An arginine projecting from a helix marked the binding site on the target, a transcriptional regulator from the Bacteroidota/Chlorobiota group. Beside it lay a hydrophobic patch, bordered by further basic residues. All structures were computed, and every verdict on binding came from a prediction of the interface rather than a measurement.

Target sequence: MITRRDVFQAIADPTRREIIHLLSRRSHNLSGVVDQFRVSRPAIAKHLRILAECGLVEVREEGREKFFHARLEGLREVADWTEQYKAFWTRKLDALGEYLEQSASRSKKSKTVRSKTKKKKT

Starting 88-residue minibinder: SALEEFKKAIKAAKKEIKEIKPEKMSAFDKAMMAEMLEAIEEEDSPEAIKEELSEFQEYAAEVMGDDKEMKKIVKKLEKAYKKLLKSQ

The binder's second helix laid Phe28 and Met32 on the patch, formed by target Leu30, Ala45, Leu48, Ala52, Val59 and Phe68. Its third helix ran past target Pro42, Ala45 and the prominent arginine, Arg49. Below, residues belong to the binder unless assigned to the target.

The first design changed Glu55 to Arg in the third helix, where the glutamate had rested against target Pro42. Predicted binding was weaker than for the starting design. No reliable placement emerged, possibly because the new positive charge was repelled by nearby target Arg41.

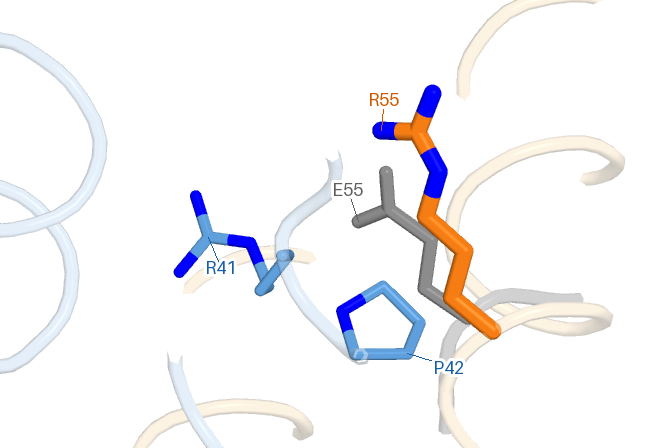
Glu55 to Arg beside target Arg41 and Pro42, with the old side chain in gray, the new one in orange and target residues in blue. The close-ups each come from a single predicted structure, whose polar contacts are dashed; the description keeps to bonds found in a majority of the models.

Glu35 to Met replaced a second-helix residue that touched target Leu30. With this change, the complex was predicted to be far more stable, and it became the best design so far. Methionine reached target Leu30, Lys66 and Phe68, while Glu38 gained a salt bridge to target Lys66. A flexible nonpolar chain probably suited the edge of the patch better than a carboxylate.

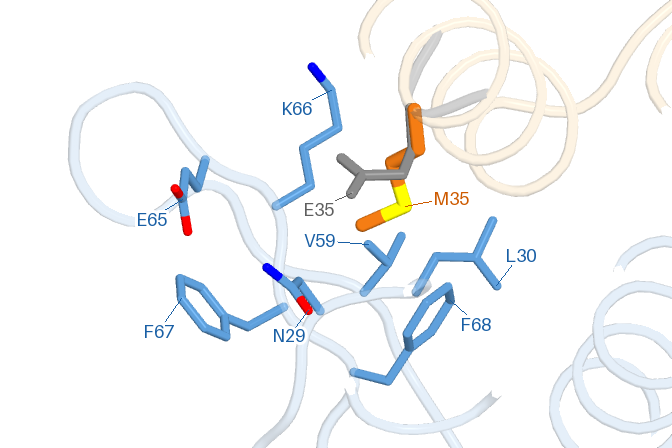
Glu35 to Met among target Leu30, Lys66 and Phe68.

Glu58 to Lys and Tyr59 to Trp came together in the third helix, where the glutamate had contacted target Pro42 and the tyrosine target Ala45 and Arg49. The variant's predicted affinity decreased sharply. Lys58 made no lasting contact, and although Trp59 added target Lys46, Glu62 and Val63 lost their packing against the target. Either the positive charge or the larger ring could have been responsible.

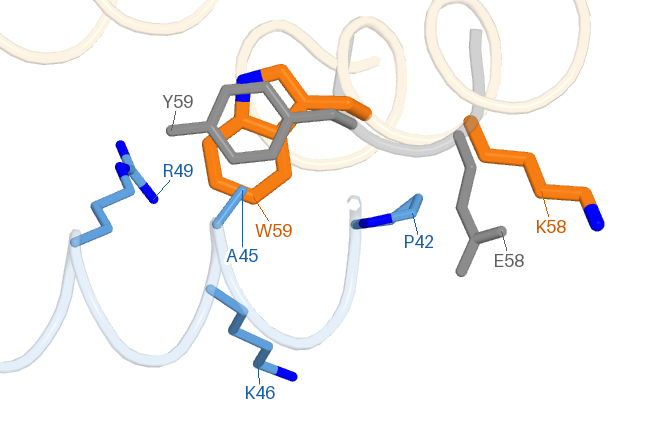
Tyr59 to Trp and Glu58 to Lys near target Pro42, Ala45, Lys46 and Arg49.

Asp29 to Ile altered a second-helix residue that formed a salt bridge with target Arg49. Compared with the best design so far, the variant ranked far lower for predicted binding. Its position on the target was uncertain, suggesting that the charge pair had helped anchor the helix.

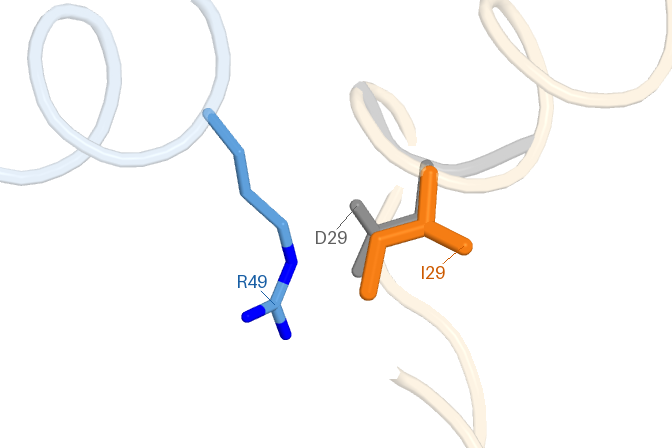
Asp29 to Ile beside target Arg49, with the variant laid onto the earlier design's pose.

The next design combined Val63 to Glu and Met64 to Phe in the third helix. The valine had touched target Arg49, while the methionine had no consistent partner. Binding rose in the model, and both changes were carried forward with Met35. Glu63 formed a salt bridge with target Arg49 and touched target Lys46; Phe64 lay against the same arginine, which Tyr59 no longer reached. Charge pairing, aromatic packing or both may have helped.

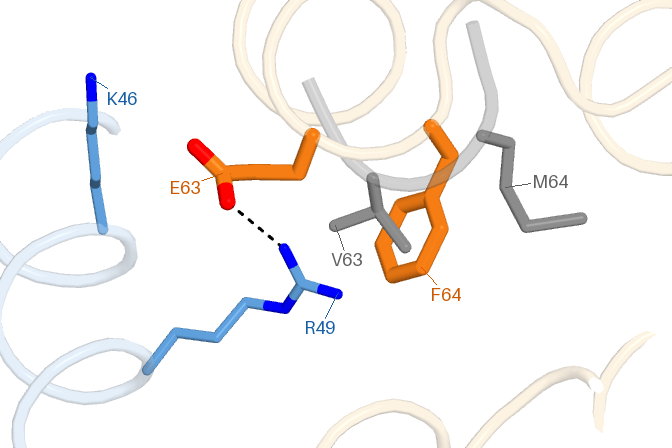
Val63 to Glu and Met64 to Phe with target Lys46 and Arg49.

Met32 to Ile was paired with Ala34 to Tyr in the second helix. The methionine had contacted target Leu30, Ala45, Leu48 and Phe68, whereas the alanine only grazed target Lys66. Against the best design so far, computed binding was far weaker. Ile32 lost both target leucines, and Tyr34 remained peripheral. Although Phe28 and Met36 gained contacts, the shorter, branched isoleucine may have underfilled the patch; its effect was not isolated.

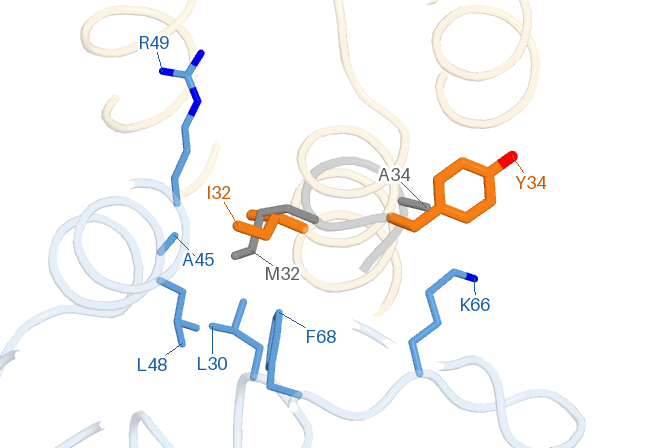
Met32 to Ile and Ala34 to Tyr near target Leu30, Ala45, Leu48, Lys66 and Phe68.

Glu55 to Thr and Tyr59 to Thr followed. By this stage, Glu55 formed a salt bridge with target Arg41 and touched target Pro42, while Tyr59 covered target Ala45. With both threonines, the complex was expected to be far less stable. No dependable arrangement was found; small, β-branched residues may have both reduced packing and weakened the helix.

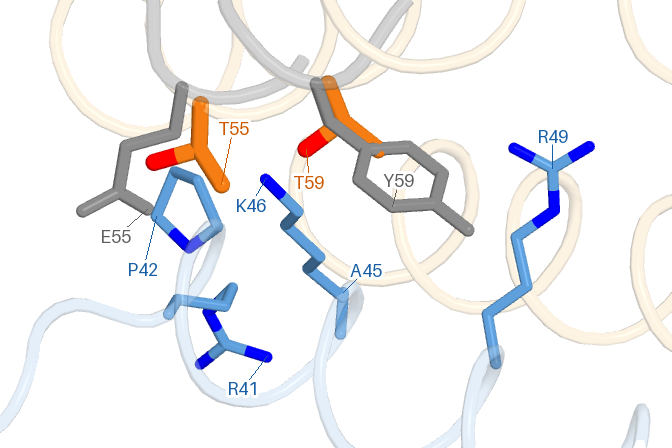
Glu55 to Thr and Tyr59 to Thr near target Arg41, Pro42 and Ala45.

Glu38 to Leu and Tyr59 to Ile replaced the salt-bridge partner of target Lys66 and the ring over target Ala45. Modelled affinity fell steeply. The binder could not be placed with confidence, leaving the lost charge and the lost ring both plausible causes.

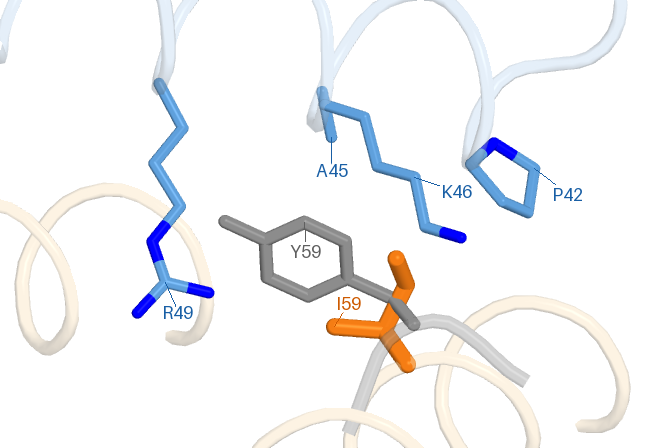
Tyr59 to Ile near target Pro42, Ala45, Lys46 and Arg49.

Asp29 to Phe and Glu63 to Phe exchanged the acids paired with target Arg49 for aromatic rings. This variant ranked far below the best design so far for predicted binding. It had no well-defined bound position, consistent with the arginine preferring carboxylate partners, as the isoleucine at position 29 had suggested.

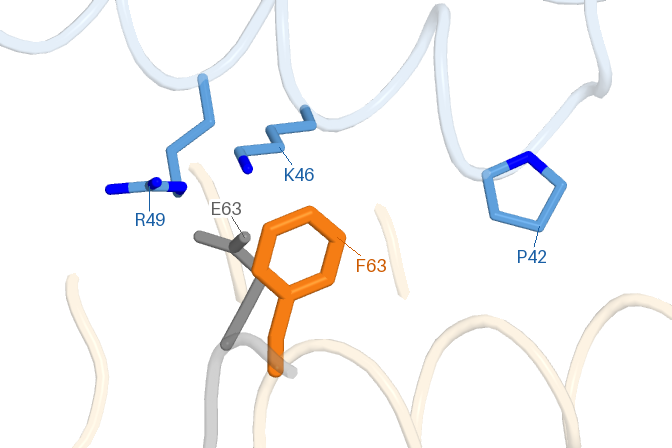
Glu63 to Phe near target Pro42, Lys46 and Arg49.

Tyr59 to Asp was tried alone, at the contact with target Ala45. Binding dropped, according to the model. Asp59 formed a salt bridge with target Arg49, but Asp29 lost its packing there, and Glu62 and Glu63 lost theirs against target Lys46. An extra charge pair apparently did not make up for the ring and the disturbed neighbors.

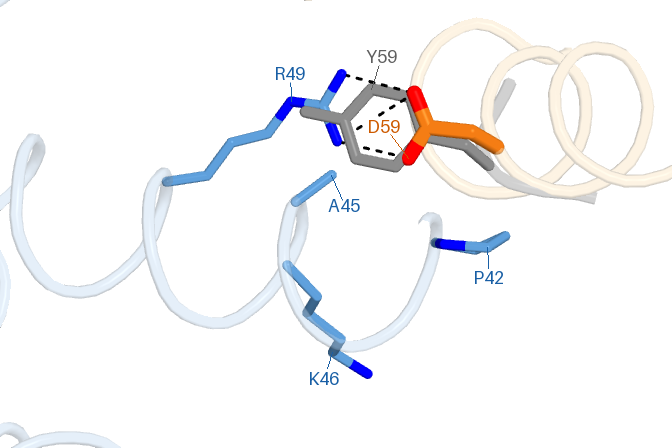
Tyr59 to Asp near target Pro42, Ala45, Lys46 and Arg49.

Phe28 to His came with Tyr59 to Arg. The phenylalanine had sat among target Leu48, Arg49, Ala52, Val59 and Phe68, and the tyrosine on target Ala45. Predicted binding was much weaker than for the best design so far. No trustworthy complex emerged; a polar ring in the patch and a cation facing basic residues could each have contributed.

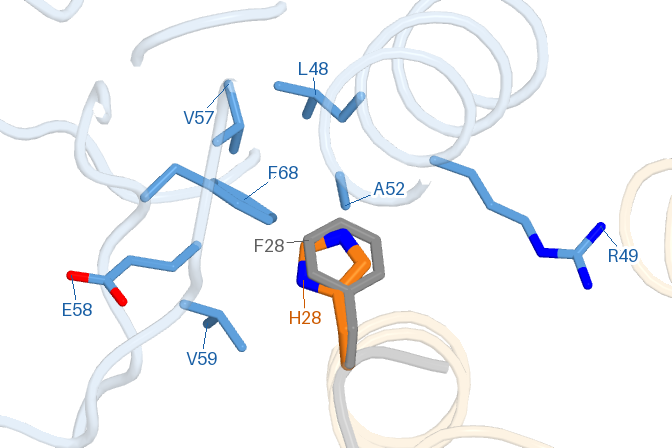
Phe28 to His among target Leu48, Arg49, Ala52, Val59 and Phe68, with the variant laid onto the earlier design's pose.

Gln57 to Ile, at a third-helix position without a regular target contact, accompanied Tyr59 to Phe, over target Ala45. With these changes, the complex was predicted to be less stable. Ile57 remained unengaged, Phe59 touched target Ala45 and Arg49, and Phe28 gained contacts, while Glu62 lost its packing against target Lys46. These shifts did not clearly explain the decline.

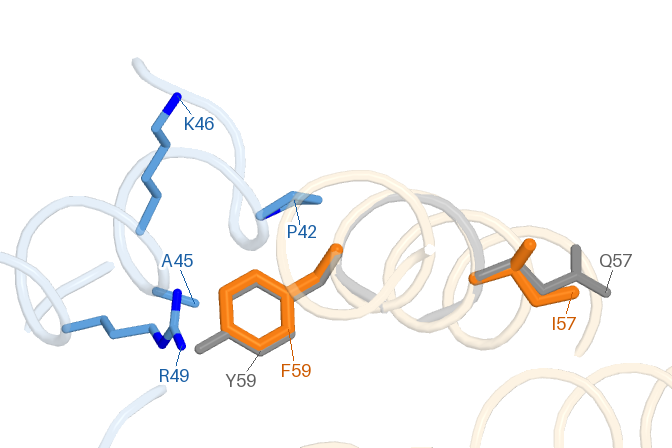
Tyr59 to Phe and Gln57 to Ile with target Pro42, Ala45, Lys46 and Arg49.

Phe28 to Tyr added a hydroxyl to the ring seated in the hydrophobic patch. Computed affinity decreased greatly. Tyr28 traded packing against target Leu48 for a hydrogen bond to its backbone, while Glu63 lost contact with target Lys46 and Phe64 with target Arg49. Accommodating the hydroxyl probably cost more than the bond returned.

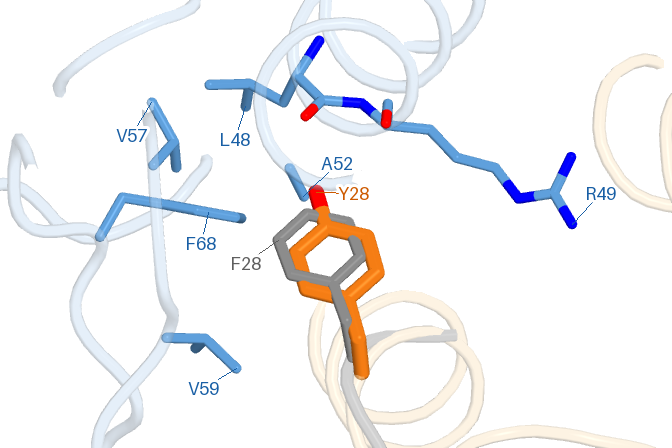
Phe28 to Tyr among target Leu48, Arg49, Ala52, Val59 and Phe68.

Glu55 to Gln and Glu62 to Phe replaced third-helix acids that formed salt bridges with target Arg41 and Lys46, respectively. The variant ranked about level with the best design so far for predicted binding and was not kept. Gln55 still touched target Pro42 and hydrogen-bonded to the backbone of target Arg41, while Phe62 and Tyr59 lay against target Lys46. These contacts may have offset the lost salt bridges and reduced packing by Glu63 and Phe64.

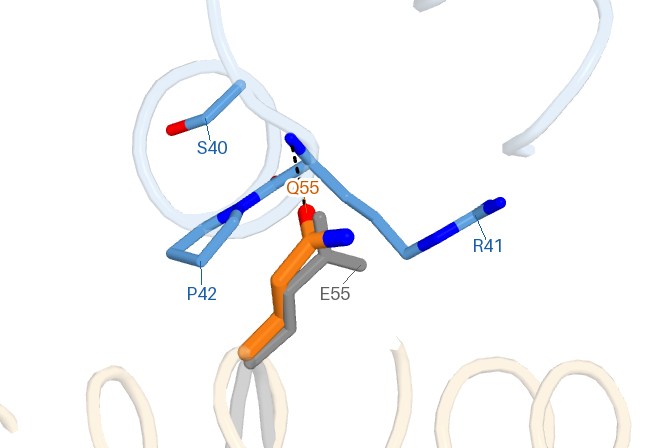
Glu55 to Gln beside target Ser40, Arg41 and Pro42.

Glu69 to Asp shortened a fourth-helix residue with no persistent target contact. Modelled binding held roughly steady, and the change was not retained. The aspartate likewise stayed off the interface, which probably explained the result.

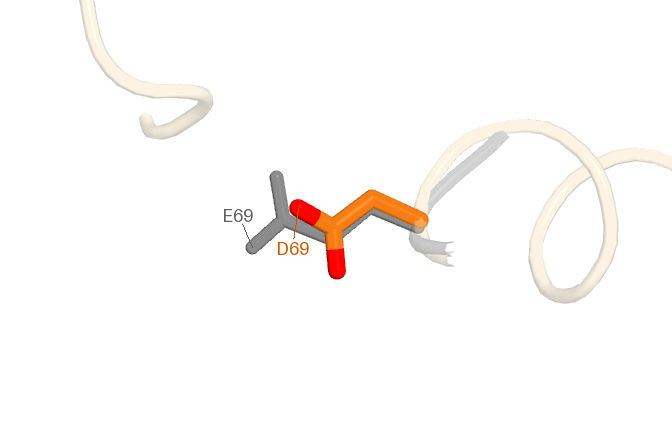
Glu69 to Asp, with no target residue close enough to be drawn.

Glu55 to Asp shortened the acid that paired with target Arg41 and touched target Pro42. Predicted binding was stronger than for the best design so far, and the change was kept. Asp55 nestled against both residues, though without the salt bridge. The shorter chain perhaps fitted better while keeping negative charge near a basic surface, but the contacts did not settle this.

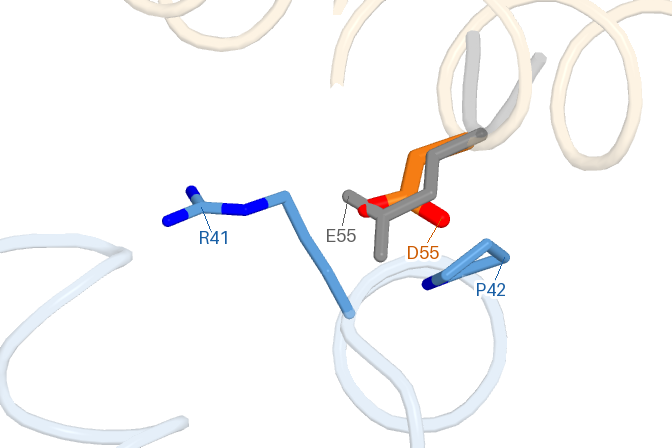
Glu55 to Asp beside target Arg41 and Pro42.

Ala34 to Ser and Phe64 to Glu changed a residue that brushed target Lys66 and the ring lying against target Arg49. With this pair, the complex was expected to be less stable. Ser34 stayed marginal, Glu64 found no steady partner, and Asp29 and Glu63 lost some packing. Removal of the ring seemed the likelier cause, although it was not tested alone.

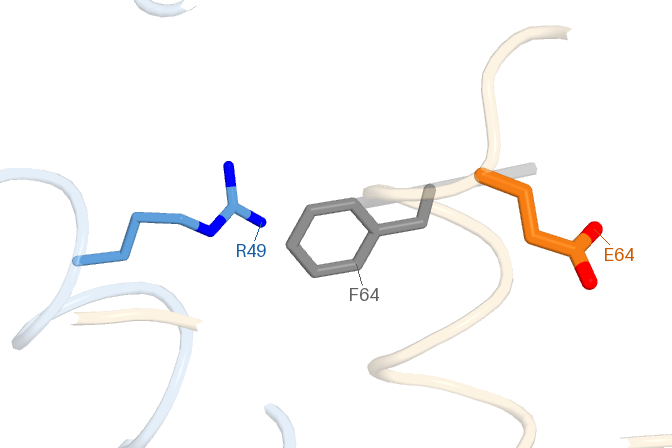
Phe64 to Glu near target Arg49.

The best design overall carried Glu35 to Met, Glu55 to Asp, Val63 to Glu and Met64 to Phe. Its predicted binding was far stronger than at the start, and its interface was modelled with confidence.

Final sequence: SALEEFKKAIKAAKKEIKEIKPEKMSAFDKAMMAMMLEAIEEEDSPEAIKEELSDFQEYAAEEFGDDKEMKKIVKKLEKAYKKLLKSQ

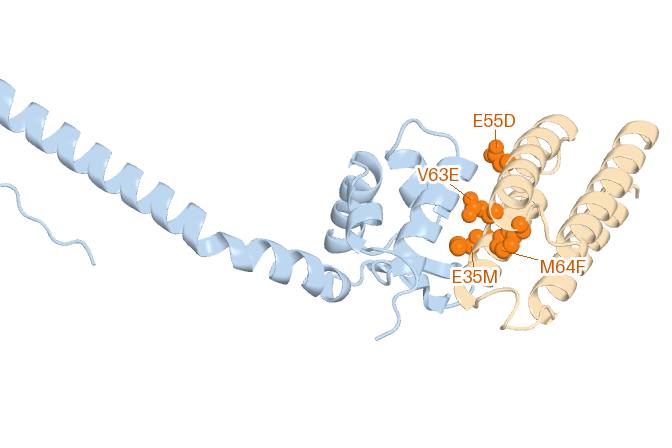
The final complex, with the target in pale blue, the binder in pale orange and side chains that differ from the start as orange spheres.

Overall, the predictions favored a nonpolar center surrounded by acids. Phe28, Met32 and Met35 covered the hydrophobic patch, supported by Ala31, while Tyr59 lay over target Pro42 and Ala45. Target Arg49 was best served by carboxylates at positions 29 and 63 together with an aromatic ring at 64. Around the rim, Glu38, Glu52 and Glu62 paired with target Lys66, Arg41 and Lys46, respectively, and a short acid was preferred at 55, although not every rim salt bridge was essential. The predictions disfavored polar rings at 28, nonpolar residues at 29 and positive charge facing the target's basic helix. Every design that replaced Met32 or Tyr59 also fared worse, though mostly alongside another change.